# Mutations in a nanobody designed against beta-hydroxyacyl-ACP dehydratase

The target is beta-hydroxyacyl-ACP dehydratase from Bacillaceae.

Target sequence: MNYMDLLPHQLPFRLVEKVDTYQPSKLLRTKLNTQKLYWLDNKEEVPYSIMLEGVAQTAVIFIQLETKPLQKNEFPVLGSVKSDYIQKAPLYGGMLSFEVKPLRIHDKQAILEGKVTSNNKIIMGCILTVGVQK

Starting nanobody, numbered sequentially along the chain: QVQLQESGGGLVQPGGSLRLSCTASESLDSLIFIGWYRQISGKERELVARIVTDIDRIDYSDSVKGRFTITRDNTKNTVYLQMNSLKRGDTAVYYCNALSASDSGLGNIWGQGTQVTVSS

Structure prediction before any mutation:
């Protein structure tokens, strides 16, 4: 069975292992050791959907740090995503970095620039919108 | 899901001190951030103090900077808020808040709140 066929059923799950850098109003960068992804053991590369979700989770953390934590009945919503997938990221022996920078933040809504690196190589860039729904 | 247990509120005179405690049901190292918000009657919750745990960044609101100190004890999974030089305007319900980063995903957790009353 191809484990990739199960990815949508396993979300949301944690793709942020550590906060690496936080500069208020400028950026948040988080990291994930790809050992946490070894359940994908028939893959040589990190799937695109995993990289996008990692950026999305980093964005949700960033908005909460910049504004206010989510209340009990509030849920983050990914609005739109435009991405440019540049190159493969190896699954084994890798360290993924998820970075977001604000283009616009208003209330609990934001337009953010996202970036994924693997071992200091740029893997993916994106523009995403994040909001809060009750 | 992570649970937060708060304690330490009470009644105190202006100029006095209190220390609040918040104990998490799992390691503080598994949290993205943990800290305190407060709700003054008739107002929205506002940041008091927060630790971004991986980088030990501490943020204070301007209204408490210099008077309140947040610290942590990783061996007890506990954060403390030392509140000195208390003013009547500090009267509020104080909530512990954390963003958990467990295997089941990101979970935002609020304590039930503890009342701090500054009155003569």
């Amino acid at each position: 069975m191809n484990y990739m066929d199960l990815l949508p059923h396993q979300l949301p799950f944690r793709l942020v292992e550590k906060v690496d850098t936080y500069q208020p109003s400028k950026l948040l960068r988080t990291k994930l050791n790809t050992q946490k992804l070894y359940w994908l053991d028939n893959k040589e590369e990190v799937p695109y959907s995993i990289m996008l979700e990692g950026v999305a989770q980093t964005a949700v953390i960033f908005i909460q740090l910049e504004t206010k934590p989510l209340q009990k009945n509030e849920f983050p919503v990914l609005g739109s995503v435009k991405s440019d997938y540049i190159q493969k990221a190896p699954l084994y022996g890798g360290m993924l970095s998820f970075e977001v920078k604000p283009l616009r933040i208003h209330d609990k809504q934001a337009i953010l620039e996202g970036k994924v690196t693997s071992n200091n190589k740029i893997i993916m860039g994106c523009i995403l919108t994040v909001g809060v729904q009750k | 899901q992570v649970q937060l247990q708060e304690s330490g509120g009470g009644l105190v005179q202006p100029g006095g001190s209190l220390r609040l405690s918040c104990t998490a049901s799992e390691s503080l190292d598994s949290l993205i951030f943990i800290g305190w918000y407060r709700q003054i009657s008739g107002k929205e919750r506002e940041l008091v103090a927060r630790i971004v745990t991986d980088i030990d960044r501490i943020d204070y609101s301007d209204s408490v900077k210099g008077r309140f100190t947040i610290t942590r004890d990783n061996t007890k999974n506990t954060v403390y808020l030392q509140m000195n030089s208390l003013k009547r305007g500090d009267t509020a319900v104080y909530y512990c808040n954390a963003l958990s980063a467990s295997d089941s995903g990101l979970g935002n957790i609020w304590g039930q709140g503890t009342q701090v009353t500054v009155s003569s």

All structures and binding effects are predictions from modelled interfaces, not measurements.

## 1. Asp59Asn/Leu99Tyr

Asp59Asn/Leu99Tyr is a predicted loss for binding. CDR2 position 59 only grazes target Tyr22 in either form. In CDR3, Tyr99 keeps the contact with target Ile61 and adds Gln64, but binder Leu106 loses Ile61. The larger ring may disturb nearby packing, although either mutation could be responsible. The starting design remains the parent sequence.

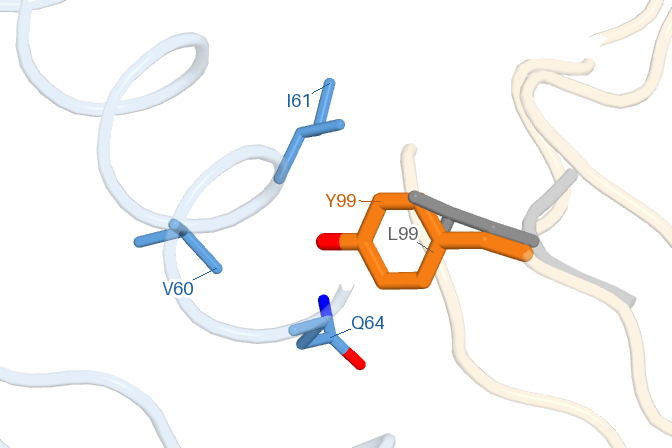
Leu99Tyr beside target Val60, Ile61 and Gln64, with the old side chain gray, the new one orange and target residues blue. In every panel, a dashed line is a polar contact in that particular model; the text goes by what most predictions agree on, which may be fewer bonds.

## 2. Arg57His

With Arg57His in place, the modelled nanobody engages the target better than the parent sequence does. Both CDR2 side chains lie against target Tyr22 and Pro24, and a compact imidazole may suit these rings better than a long, flexible cation. Binder Asn108 also gains contact with target Leu70. The mutation is carried forward.

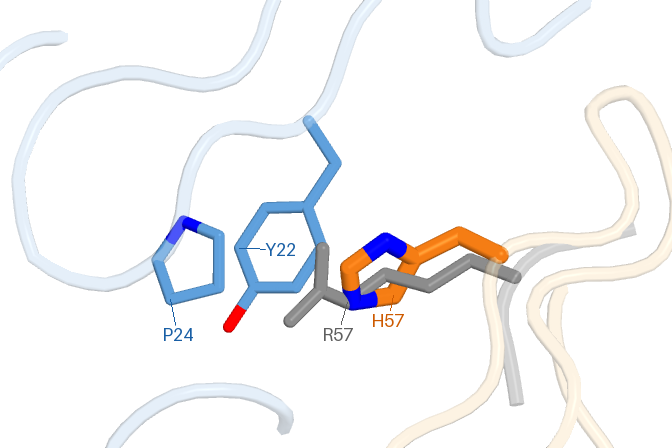
Arg57His with target Tyr22 and Pro24.

## 3. Arg50His

Arg50His appears to leave predicted affinity much lower. In CDR2, Arg50 both rests on target Leu65 and hydrogen-bonds to its backbone. Histidine preserves only the packing, probably because it is too short to reach the carbonyl. Arg50 stays.

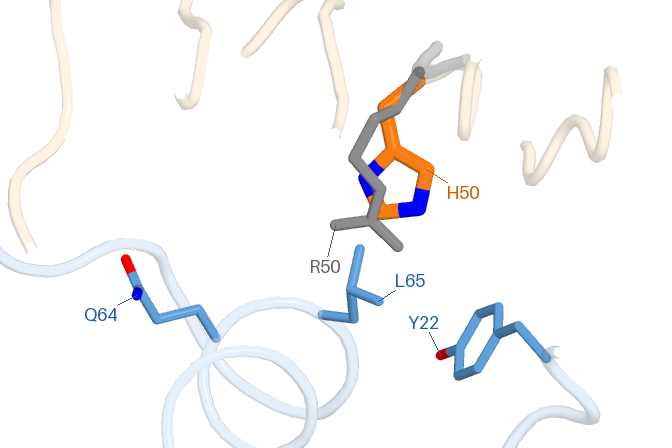
Arg50His with target Tyr22, Gln64 and Leu65.

## 4. Phe33Ser/Leu106Tyr

Versus the parent sequence, the Phe33Ser/Leu106Tyr variant is predicted to be the stronger binder. In CDR1, serine gives up most of phenylalanine's packing on target Gln64 and Leu65. In CDR3, Tyr106 retains target Gln57 and Ile61, trades Val60 for Arg14 and Val16, and hydrogen-bonds to Gln57 and, through its own backbone, to Gln64. This broader contact may offset the lost phenyl ring, but neither mutation is tested alone. Both are carried forward.

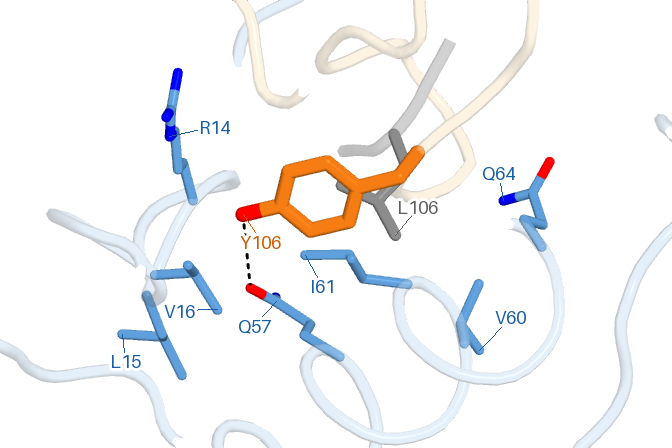
Leu106Tyr among target Arg14, Val16, Gln57, Val60, Ile61 and Gln64.

## 5. Arg50Gln

Arg50Gln is computed to be strongly unfavorable for binding. Glutamine can donate hydrogen bonds but lacks the length and charge of the arginine that reaches the target Leu65 backbone. No reliable pose emerges, so its contacts cannot be assigned, and the mutation is discarded.

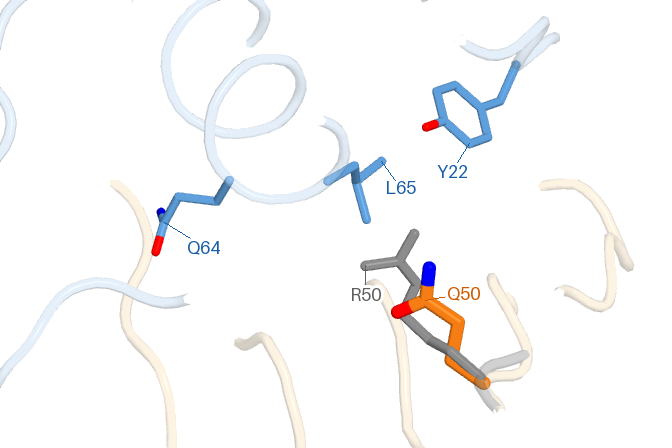
Arg50Gln laid onto the earlier design's pose, near target Tyr22, Gln64 and Leu65.

## 6. Arg50Tyr

The expected effect of Arg50Tyr on affinity is severely detrimental. The model again fails to place the nanobody with confidence. A rigid ring and hydroxyl seem a poor substitute for arginine's flexible reach to target Leu65. The parent sequence is unchanged.

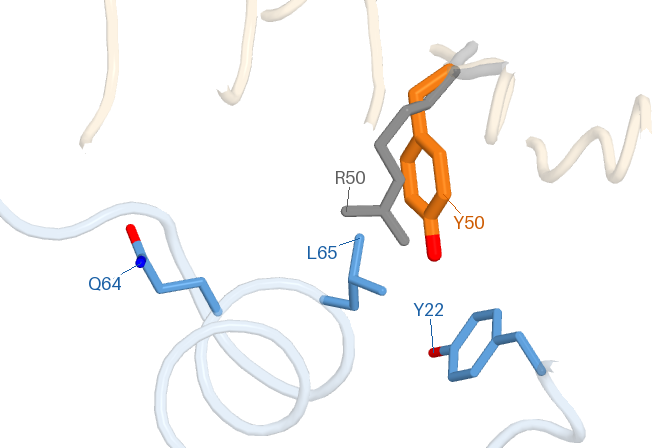
Arg50Tyr with target Tyr22, Gln64 and Leu65.

## 7. Asp103Leu

Asp103Leu represents a loss for predicted binding. Asp103 in CDR3 has no stable target contact, and leucine only brushes target Glu53 and Gln57. A hydrophobic side chain left largely exposed beside polar residues may be a liability. Asp103 is retained.

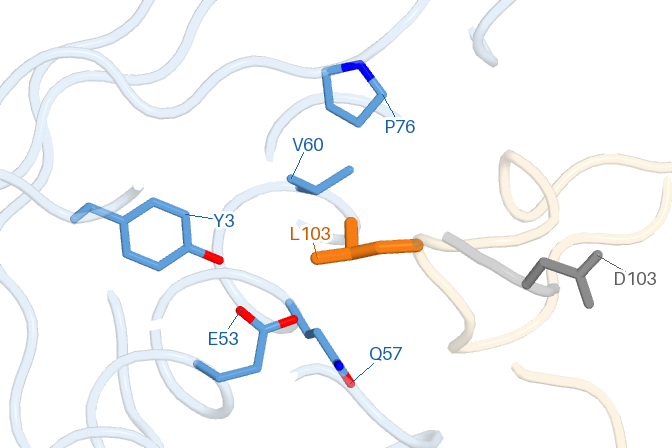
Asp103Leu near target Glu53 and Gln57, with the old binder laid onto the new pose.

## 8. Asp54Glu

Carrying Asp54Glu, the nanobody is predicted to engage the target far worse than the parent sequence. Asp54 in CDR2 sits against target Lys18 and Val19, forming a salt bridge with the former and a hydrogen bond to the latter's backbone. Glutamate keeps only the packing on Lys18, suggesting that one extra methylene misplaces the carboxylate. The mutation is dropped.

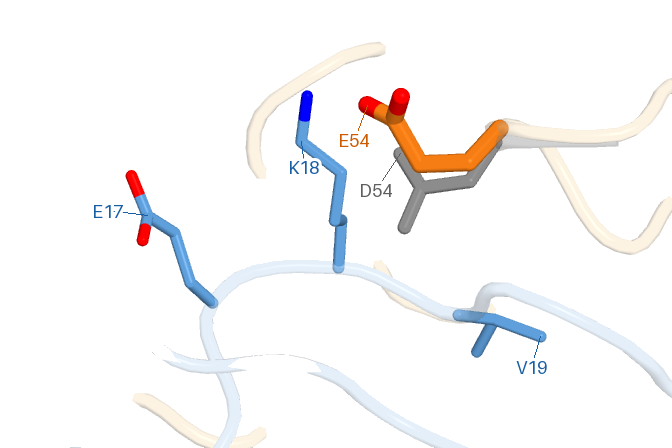
Asp54Glu with target Glu17, Lys18 and Val19.

## 9. Leu99Ile

Leu99Ile would seem to lower affinity in the model. Leu99 now lies against target Gln64 and Leu65, whereas isoleucine touches only Gln64. Branching nearer the backbone may fit this helical surface less well, and new contacts from binder Asn108 to target Leu70 do not compensate. Leu99 stays.

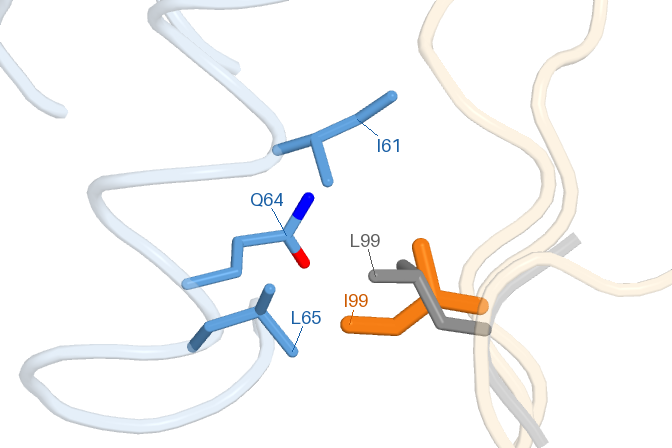
Leu99Ile with target Ile61, Gln64 and Leu65.

## 10. Asp59Asn

Relative to the parent sequence, the Asp59Asn candidate is expected to be the weaker binder. Aspartate skims target Tyr22 and Pro24, while asparagine makes no lasting contact. Such marginal contacts do not explain the result, though this mutation may also have contributed to the loss in candidate 1. It is not adopted.

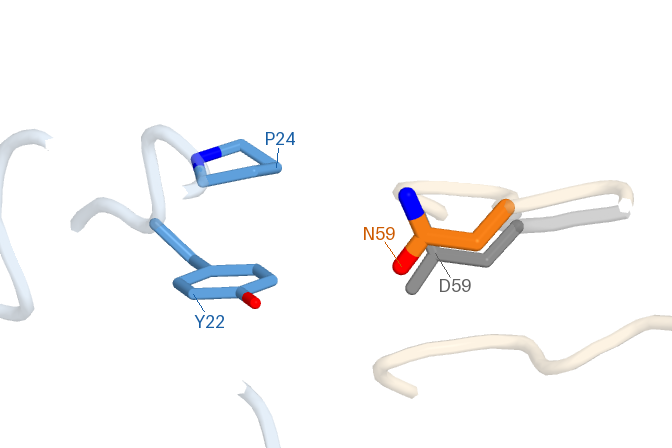
Asp59Asn with target Tyr22 and Pro24.

## 11. Ile32Tyr/His57Lys

Ile32Tyr/His57Lys is highly unfavorable for modelled binding. In CDR1, Tyr32 keeps isoleucine's contacts with target Val19 and Ile61 and adds packing and hydrogen bonds at Arg14 and the Val16 position. Lys57, however, touches only target Pro24, and both it and binder Val52 lose Tyr22. Losing that aromatic surface may outweigh the additions, but the two mutations cannot be separated. Neither is kept.

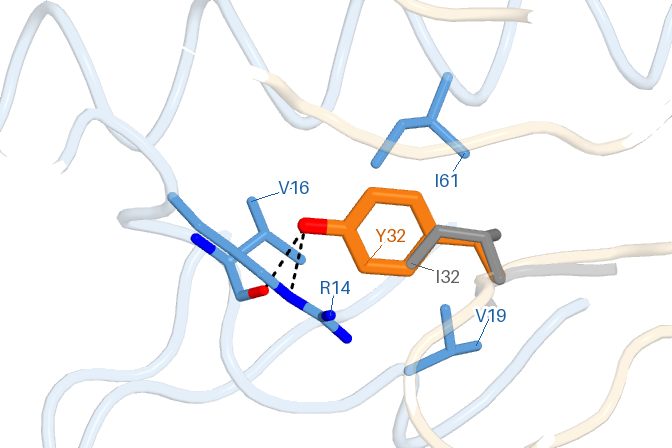
Ile32Tyr with target Arg14, Val16, Val19 and Ile61.

## 12. Asp103Met

The predicted effect of Asp103Met on affinity is detrimental. Methionine reaches target Pro12, where aspartate has no regular partner. As with leucine, a small added contact may not repay replacing a well-solvated charge with a hydrophobic group. The parent sequence stands.

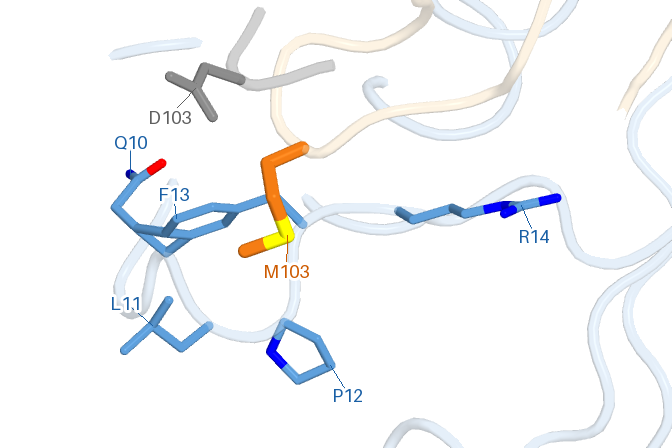
Asp103Met near target Pro12, Phe13 and Arg14, with the old binder laid onto the new pose.

## 13. Arg50Asn

By prediction, Arg50Asn is a major loss for binding. The interactions with target Leu65 disappear, and the nanobody adopts a different pose in which Asn50 hydrogen-bonds to target Gln109. With the other substitutions here, this suggests that arginine anchors the original orientation. Arg50 is retained.

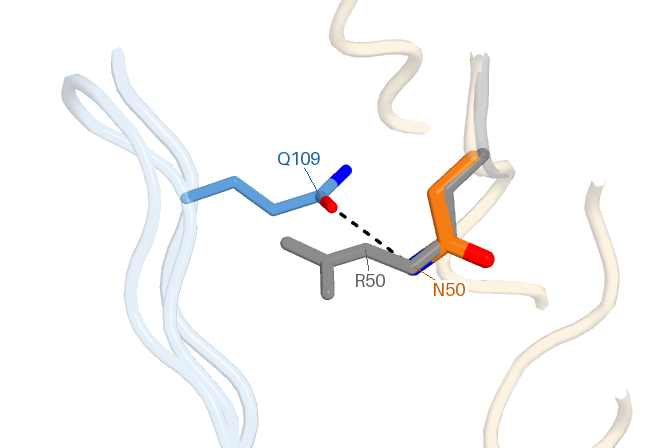
Arg50Asn with target Gln109, the old binder being laid onto the new pose.

## 14. Ile32Thr/Asp54Leu

With Ile32Thr/Asp54Leu, computed engagement is far poorer than for the parent sequence. No dependable pose is obtained. Threonine offers less hydrophobic surface to target Val19 and Ile61, and leucine cannot reproduce aspartate's polar bonds to target Lys18 and Val19. Either could matter, and both are discarded.

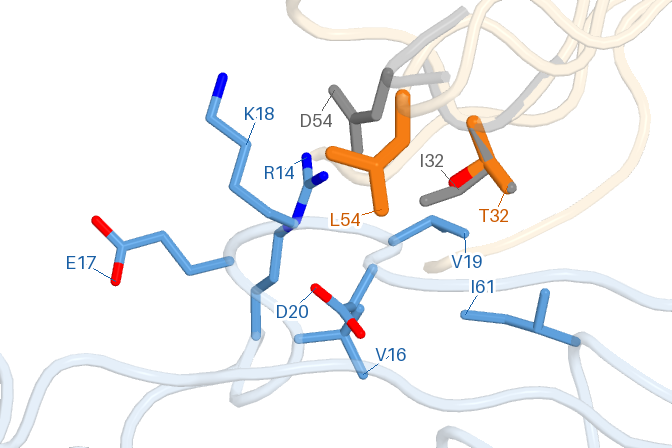
Ile32Thr/Asp54Leu laid onto the earlier design's pose, near target Lys18, Val19 and Ile61.

## 15. Asn108Ser

Asn108Ser appears to leave predicted affinity higher. In CDR3, asparagine hydrogen-bonds to target Gln64 and touches Pro69, whereas serine packs against Leu70 and bonds to its backbone. Binder framework residues also gain: Arg45 makes a backbone hydrogen bond to target Lys68, and Trp110 bonds to the Leu70 backbone and contacts Gln71. The smaller side chain may let this target loop settle closer. The mutation is carried forward.

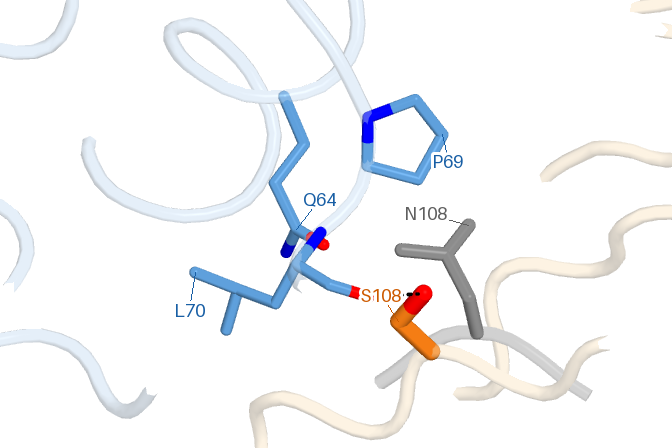
Asn108Ser with target Gln64, Pro69 and Leu70.

## 16. Ile55Arg

Against the parent sequence, the Ile55Arg variant is predicted to bind much more weakly. Ile55 in CDR2 covers target Val19, Thr21 and Tyr22. Arginine instead forms a salt bridge with Asp20 and hydrogen bonds to its backbone and to Thr21, while binder Asp54 loses its bond to the target Val19 backbone. The new polar bonds apparently cannot make up for these losses. Ile55 stays.

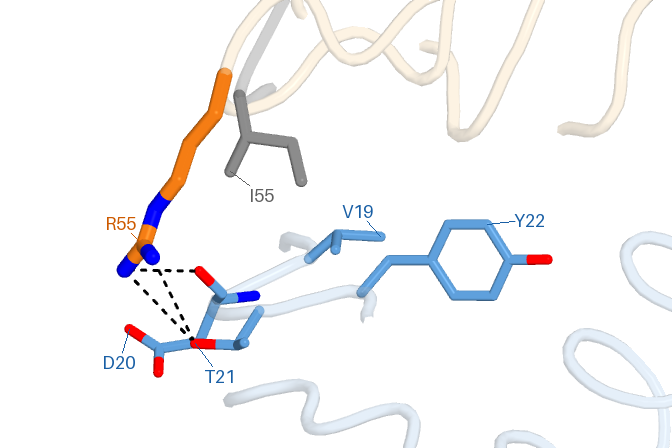
Ile55Arg with target Val19, Asp20, Thr21 and Tyr22.

## 17. Gly105Arg

Gly105Arg has essentially no predicted effect on binding. Gly105 in CDR3 makes no consistent target contact, and arginine only grazes target Val60 and Pro76, while binder Tyr106 loses Val60. The position seems peripheral, and the parent sequence is kept.

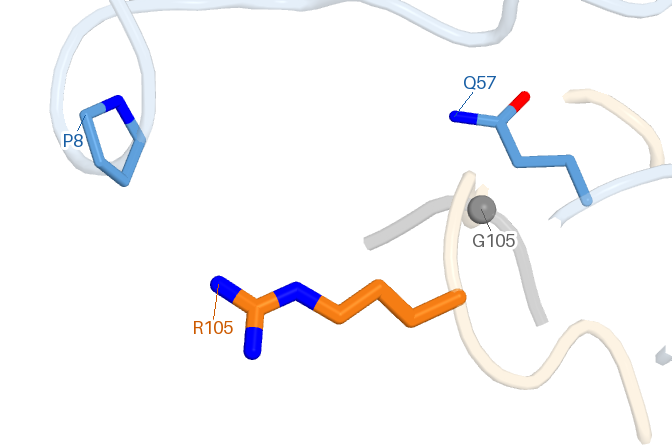
Gly105Arg with target Pro8 and Gln57.

## The resulting design and what the target favors

The best design is candidate 15, which carries Phe33Ser/Arg57His/Leu106Tyr/Asn108Ser. It has a confidently modelled interface and is predicted to bind far better than the starting nanobody.

Final sequence: QVQLQESGGGLVQPGGSLRLSCTASESLDSLISIGWYRQISGKERELVARIVTDIDHIDYSDSVKGRFTITRDNTKNTVYLQMNSLKRGDTAVYYCNALSASDSGYGSIWGQGTQVTVSS

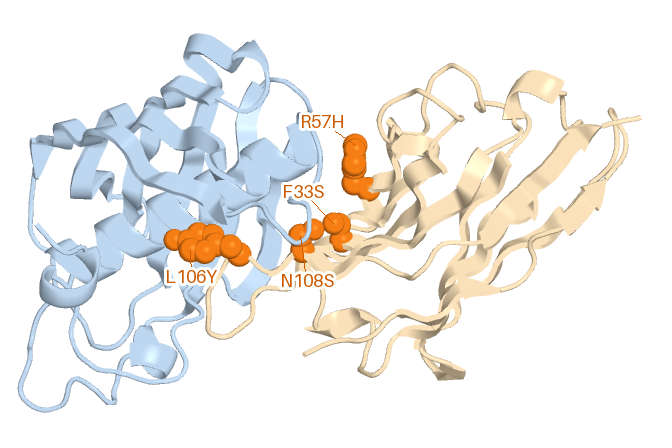
The final complex, with the target pale blue, the binder pale orange and side chains that differ from the start as orange spheres.

The predictions favor two precise polar anchors on the binder: arginine at 50 for the target Leu65 backbone, and aspartate at 54 for target Lys18 and the Val19 backbone. Around them, the target's strand surface appears to want compact packing, from binder Ile32, Val52 and Ile55 on Val19 and from binder His57 on Tyr22 and Pro24.

The target helix spanning Gln57 to Leu65 is best met by binder Leu99 and Tyr106, the latter tested only together with Ser33. Along the target loop from Lys68 to Gln71, the models favor a small polar residue at binder position 108, supported by framework Tyr37, Glu44, Arg45 and Trp110.

The predictions argue against replacing either anchor, even conservatively, and against arginine at binder position 55, isoleucine at 99, asparagine at 59 and hydrophobic residues at 103. Added contacts are not expected to help when they displace the packing and backbone hydrogen bonds already in place.